Interviewer: The target is an LTD domain-containing protein from Clostridium, possibly just one domain of it. Its site is a patch of strands and adjoining loops, and our starting binder is a 74-residue minibinder.

Target: MSTNVKIAFINNNIKERNGELHLNDEWIRIENVSNRRINMFGWELWHWKPSKQYSLIYRFPKRIDNLFWTLDPGEIIILFTGYGSNKFIEETSDHKSEFHFYCGKNSFIWNNAGDIACLFDTESMTSTLAVP

Starting binder: MKPPLDAEYVVRLMQESADDPEKVERVAREVSEKYGVNFKMDYAPPGTLLGYYRNEDGRLVPVGAVPPELYKNR

Computed backbone of the complex, before any changes:
Amino acid sequence: MSTNVKIAFINNNIKERNGELHLNDEWIRIENVSNRRINMFGWELWHWKPSKQYSLIYRFPKRIDNLFWTLDPGEIIILFTGYGSNKFIEETSDHKSEFHFYCGKNSFIWNNAGDIACLFDTESMTSTLAVP
Amino acid sequence: MKPPLDAEYVVRLMQESADDPEKVERVAREVSEKYGVNFKMDYAPPGTLLGYYRNEDGRLVPVGAVPPELYKNR
Repeated sequence: MSTNVKIAFINNNIKERNGELHLNDEWIRIENVSNRRINMFGWELWHWKPSKQYSLIYRFPKRIDNLFWTLDPGEIIILFTGYGSNKFIEETSDHKSEFHFYCGKNSFIWNNAGDIACLFDTESMTSTLAVP
Repeated sequence: MKPPLDAEYVVRLMQESADDPEKVERVAREVSEKYGVNFKMDYAPPGTLLGYYRNEDGRLVPVGAVPPELYKNR
């Protein structure tokens, strides 16, 4: 069983702020739980509905700001639903180093309990998490 | 020449096999041979069986999902 990178959390309990819902309050946390540096170029996150509706949500890029990136041991990804600029945020006393990526959607993705977030490497499915 | 994959047929096989990992493995081999693809199935918690393969271009092709309500006795 390869469990090098996993979907750790789906943040989908979205509350209005000032009468509005914000797409980037919905996000998924993905973690490198191995002791190895992982190149995630071409890895994909999918949304699978039991009713035969399947959507590619995000394909991880080769570069951030024209620089190669990897997910090092213990680092995390926050994948936001809406729009934004991909970036790396260095570790602070409050959190581990993390990458921010953006799906660029115009609507929420993870709002139906029982749907499945599925992470694929370039060969096979490596992690799943049911939408709460 | 292998036929194009018939997703409705394959999902029916997935559902019939979903309660028995040995049957799941057999269905994976049979579907792969019939359609000329590397068809894979994996369980996702709380027991949904997912079926997929990659096409000639390397792109993921989802075939179906069988939630536990459709194969567990209750």

How do they meet?

Designer: Three binder strands lie across the target's aromatic W46, W48, Y54 and F120, its I116, and its loop from D121 to M125. All structures and effects here come from computation, not experiment. Each candidate is compared with the parent sequence, the best design so far.

Interviewer: Binder E8, in the first helix, has no steady target contact. Would E8->K be preferred over the parent sequence?

Designer: No, the parent is predicted to bind better. The candidate has no reliable placement on the target, and the contacts don't explain why this charge reversal matters.

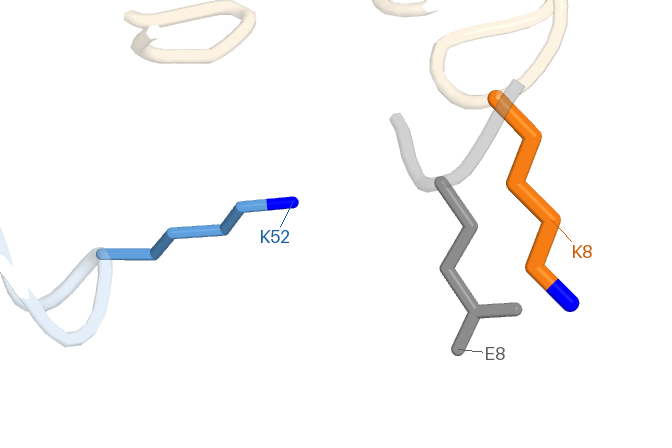
E8->K is shown with target K52, with the old side chain gray, the new one orange and target residues blue. In every panel, a dashed line is a polar contact in that particular model; the text counts only contacts that most of the models share.

Interviewer: Binder Y52, in the second strand, rests against target W48, F120, S124 and M125 and hydrogen-bonds to the M125 backbone. Is Y52->V favourable?

Designer: No, it is predicted to be highly unfavourable, and the binding arrangement becomes uncertain. Valine has no hydroxyl for that bond and is probably too short to span those residues.

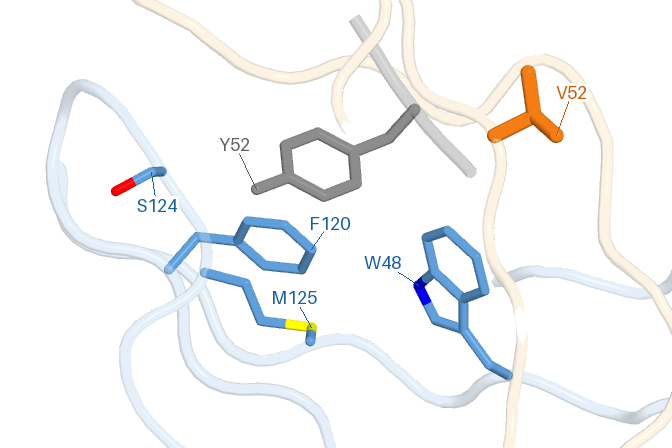
Y52->V is overlaid on the parent's pose beside target W48, F120, S124 and M125.

Interviewer: Binder L50 lies against target W48 and M125, while binder V63 grazes target Y54. Is L50->I/V63->Y likely to hurt?

Designer: Yes, it is expected to hurt, and no dependable pose emerges. Isoleucine branches nearer the backbone and tyrosine adds bulk, so either could disturb the fit.

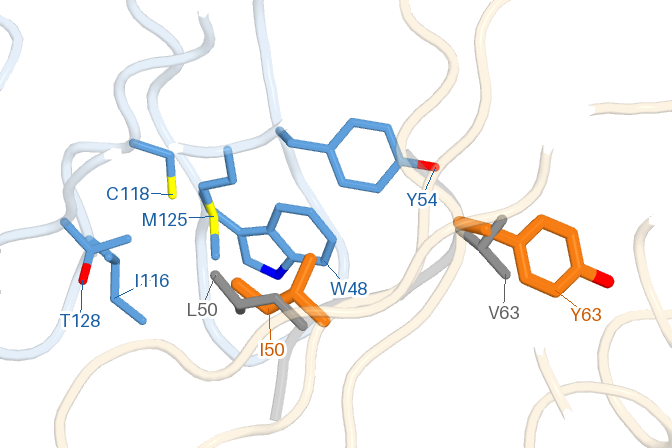
L50->I/V63->Y is shown with target residues including W48, Y54 and M125.

Interviewer: Is binding lower or higher after V63->G alone, at that same light contact with target Y54?

Designer: Much lower in the prediction, with no clear docking. So small a contact hardly explains this. Glycine's flexibility may loosen the binder's third strand, whereas valine suits strands well.

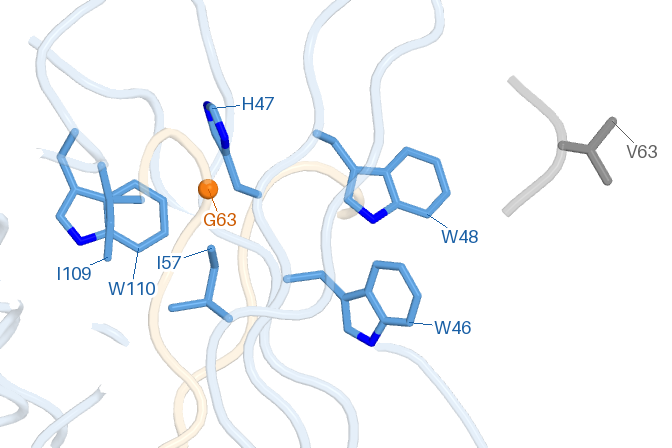
V63->G is overlaid on the parent's pose, with target residues including W46, H47 and W48.

Interviewer: Back at binder Y52, with its aromatic neighbours and its bond to target M125, would Y52->L be preferred?

Designer: No, the parent is modelled to bind far better, and the candidate can't be placed reliably. As with valine, hydrophobicity seems insufficient: the position probably needs the ring, the hydroxyl or both.

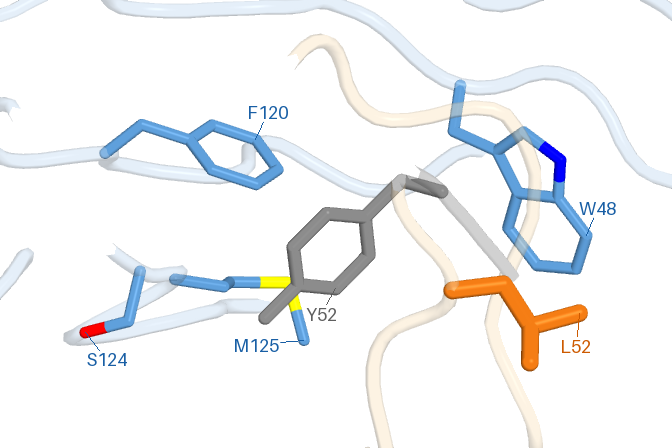
Y52->L is shown with target W48, F120, S124 and M125.

Interviewer: Binder K40, in the first strand, brushes target E123 and S124, and binder R59, in the third, has no consistent contact. Is K40->R/R59->Y favourable?

Designer: No, it is computed to be unfavourable. With no trustworthy pose and two swaps together, the cause stays open.

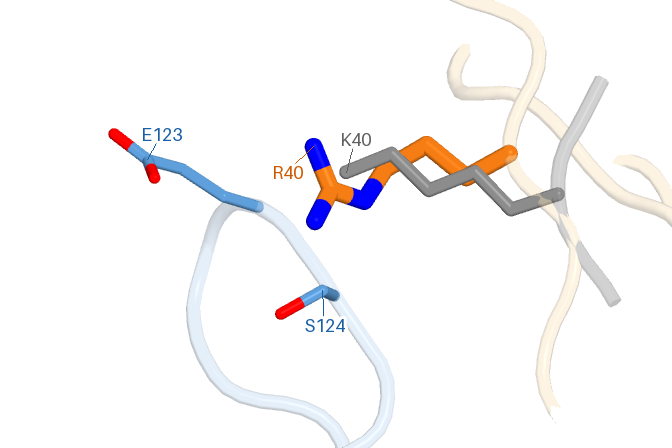
K40->R is shown with target E123 and S124.

Interviewer: Binder R54 hydrogen-bonds to the backbone of target D121 and T122 and leans on T122 and E123. Binder P67, in a loop, skims target P50. Is R54->K/P67->Y likely to hurt?

Designer: Yes, predicted binding falls, and the placement is unclear. Lysine may not reproduce arginine's spread of hydrogen bonds, though losing the rigid proline could also contribute.

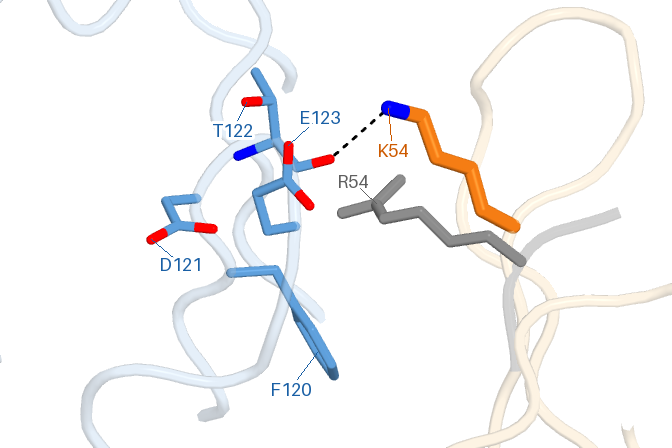
R54->K is shown with target F120, D121, T122 and E123.

Interviewer: Binder P45, in the loop after the first strand, only just reaches target T128 and A130, much as binder K40 does target E123 and S124. Is binding lower or higher after K40->R/P45->D?

Designer: Higher, by prediction, so this becomes the parent sequence. Binder R40 settles against target S124, and the backbone of binder D45 hydrogen-bonds to target T128. Replacing proline frees a backbone NH and relaxes the loop, which may allow that bond, but neither swap is tested alone.

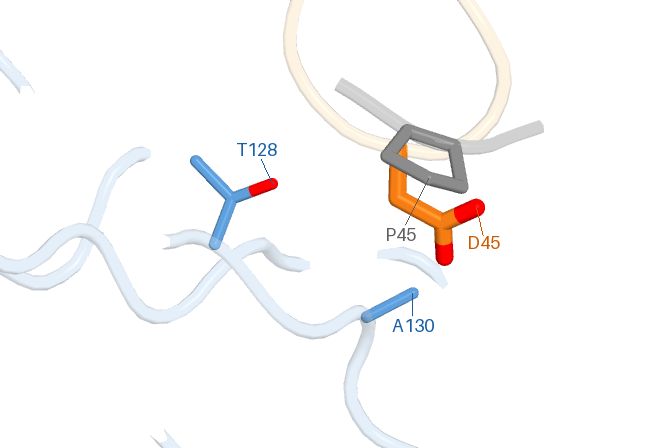
P45->D is shown with target T128 and A130.

Interviewer: Binder R40 now meets target S124, and binder L60, in the third strand, sits on target W46 and F120. Would R40->K/L60->N be preferred?

Designer: No, the parent is predicted to bind far better, and the candidate finds no convincing pose. Polar asparagine is probably a poor partner for those rings, though the return to lysine may cost something too.

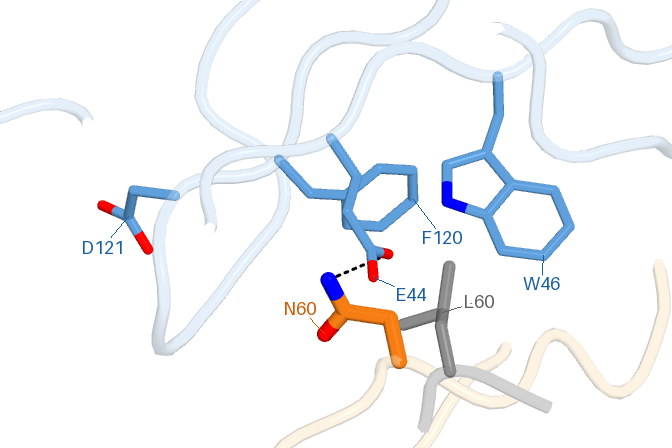
L60->N is shown with target E44, W46, F120 and D121.

Interviewer: Binder P62 nestles among target W46, W48 and Y54. Is P62->L favourable?

Designer: No, it is modelled as unfavourable. Binder L62 keeps target Y54 and makes a backbone hydrogen bond to it, but leaves both tryptophans, and binder A65 loses its own bond to Y54. Binder T48 and A65 gain contact with target W48, and binder R54 forms a salt bridge with target E44. Apparently these don't make up for proline's compact fit against the rings.

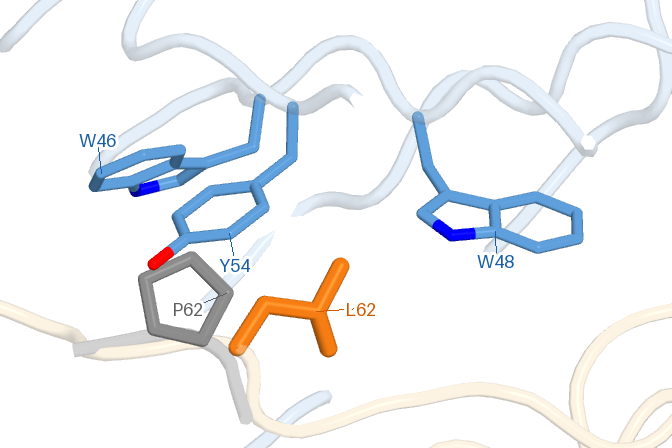
P62->L is shown with target W46, W48 and Y54.

Interviewer: Binder G51 lightly touches target W48, and binder L60 covers target W46 and F120. Is G51->V/L60->M likely to hurt?

Designer: Yes, it is expected to hurt badly, leaving no well-defined complex. Valine may crowd the space around glycine, or flexible methionine may fit less snugly than leucine.

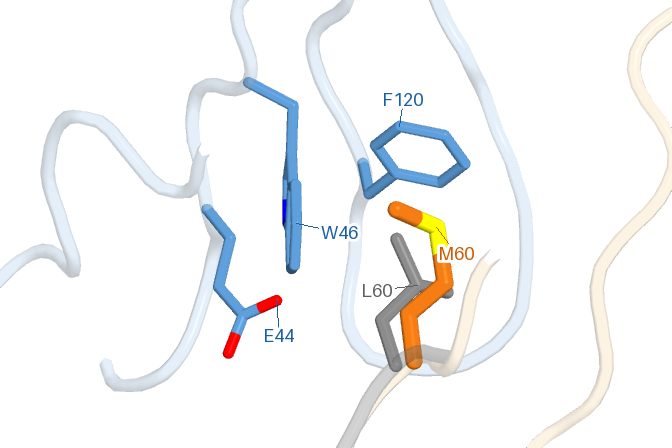
L60->M is shown with target E44, W46 and F120.

Interviewer: Binder D42 rests on target M125. Is binding lower or higher after D42->E/L60->E, which also replaces the leucine on target W46 and F120?

Designer: Predicted binding is far lower, and the pose is unresolved. A charge against those rings, near target E44, is plausibly costly, although the longer side chain at binder position 42 could share the blame.

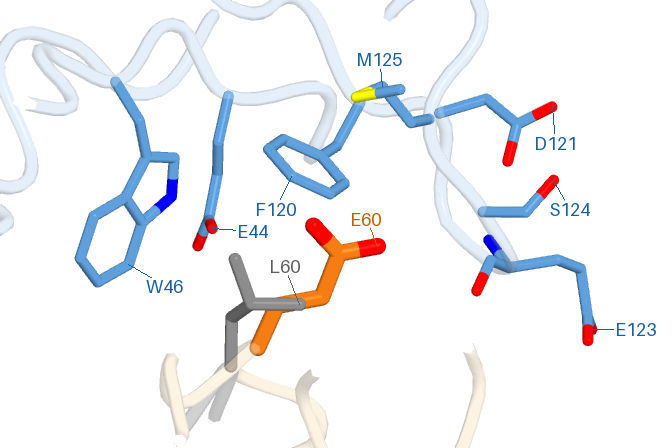
L60->E is overlaid on the parent's pose, with target residues including E44, W46 and F120.

Interviewer: Binder R54 bonds to the backbone of target D121 and T122, while binder G64 grazes target W48 and Y54. Would R54->Y/G64->W be preferred?

Designer: No, the parent is computed to bind better. The new tyrosine touches target E123 without arginine's bonds, and the tryptophan meets target K52. Binder D45 also loses its backbone bond to target T128, and binder Y52 its contact with target S124. The larger rings may shift the binder at the expense of hydrogen bonds.

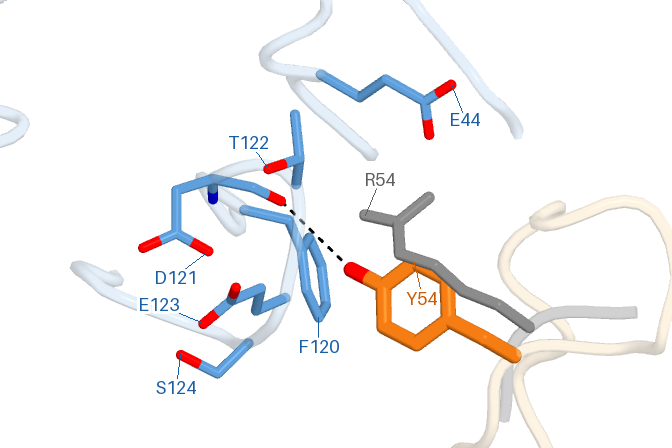
R54->Y is shown with target residues including D121, T122 and E123.

Interviewer: Binder P46, in the loop beside D45, has no lasting target contact. Is P46->N favourable?

Designer: Yes, it is predicted to be highly favourable, and it joins the parent sequence. Binder N46 lies against target A130. Its neighbour D45 gains hydrogen bonds to target T128 and the A130 backbone, plus contact with L129. Removing this proline probably lets the loop settle along the target strand, so much of the benefit may come through the neighbour.

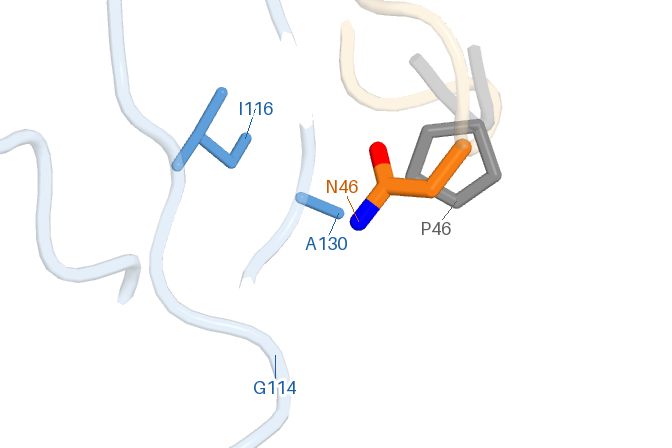
P46->N is shown with target G114, I116 and A130.

Interviewer: Binder A44 tucks against target I116 and T128, and binder L60 still sits on target W46 and F120. Is A44->L/L60->Y likely to hurt?

Designer: Yes, the predicted loss is large. Binder L44 touches target W48, I116 and M125. Binder Y60 keeps target F120 and bonds to the backbone of D121, E123 and S124, but leaves W46. The binder loop makes some new contacts while losing D45's backbone bond to target T128 and its packing against L129 and A130. Extra bulk may pull the interface out of register.

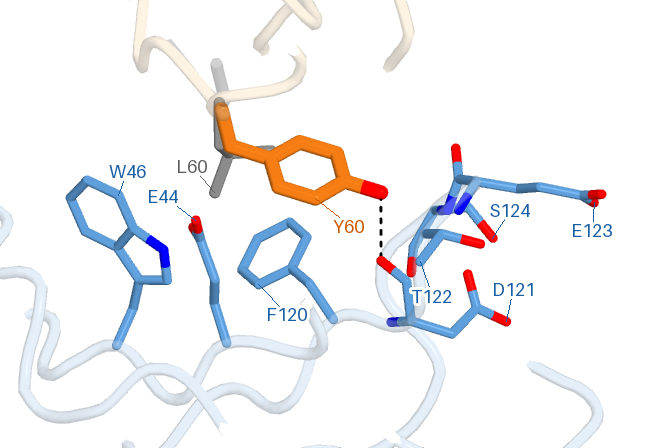
L60->Y is shown with target residues including W46, F120, D121, E123 and S124.

Interviewer: Binder L50 lies against target W48 and M125. Is binding lower or higher after L50->K?

Designer: Far lower, as modelled, with no credible docking. Lysine probably brings a charge into a hydrophobic patch with nothing to balance it.

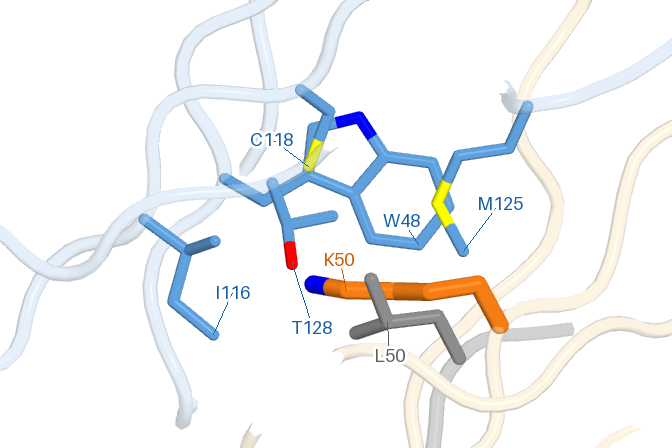
L50->K is shown with target W48, I116, C118, M125 and T128.

Interviewer: Would L60->H alone be preferred over the leucine on target W46 and F120?

Designer: No, the parent is predicted to bind far better. Histidine keeps only target F120. Binder R54 loses its bond to target D121 and its packing against T122, and binder D45 loses a bond to target T128. This single swap suggests that leucine's shape and hydrophobicity help seat the wider interface.

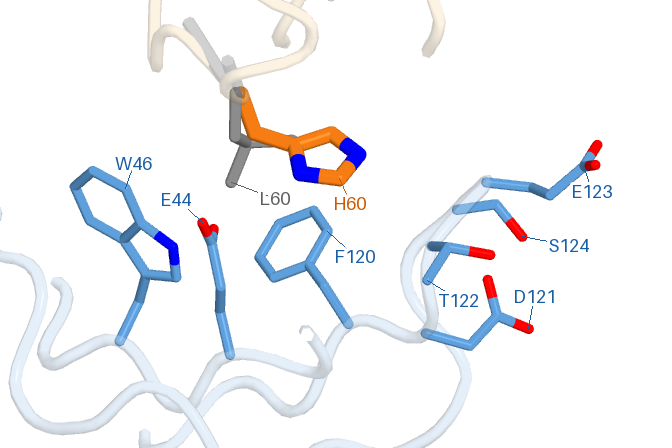
L60->H is shown with target residues including W46, F120, D121 and T122.

Interviewer: Which design comes out best overall?

Designer: The one carrying K40->R/P45->D/P46->N. It is predicted to bind far better than the start, with a confidently modelled interface.

Final binder: MKPPLDAEYVVRLMQESADDPEKVERVAREVSEKYGVNFRMDYADNGTLLGYYRNEDGRLVPVGAVPPELYKNR

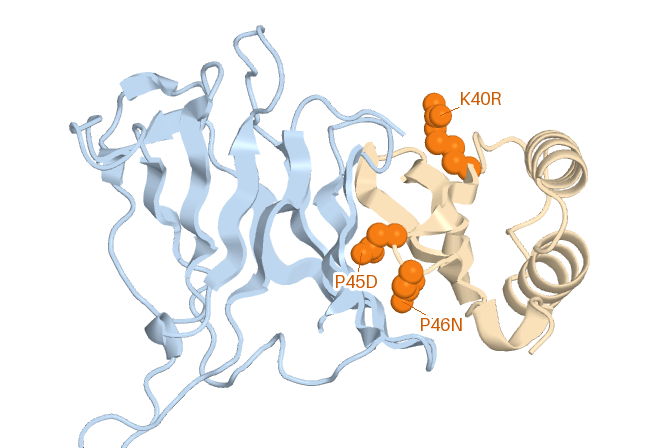
The final complex has the target in pale blue and the binder in pale orange, with the side chains from K40->R/P45->D/P46->N as orange spheres.

Interviewer: What does this target want from a binder?

Designer: The predictions favour a closely fitted hydrophobic centre: binder L50 on target W48 and M125, binder L60 on target W46 and F120, and compact binder P62 among target W46, W48 and Y54. Along the target's D121 to M125 loop, they favour binder Y52, offering both a ring and a hydroxyl, and R54, offering hydrogen bonds to the backbone. Near target T128 to A130, they favour a small binder A44 followed by polar D45 and N46 in place of prolines. The evidence for R40, A44, D45 and R54 comes from paired swaps, so it is less direct.

They disfavour lysine at binder position 50, aliphatic replacements at 52, leucine at 62, glycine at 63 and, for unclear reasons, lysine at 8. Every candidate that replaces L60 fares far worse, even one that adds hydrogen bonds. The predictions favour keeping that centre intact and letting the binder's edge loop meet the target strand.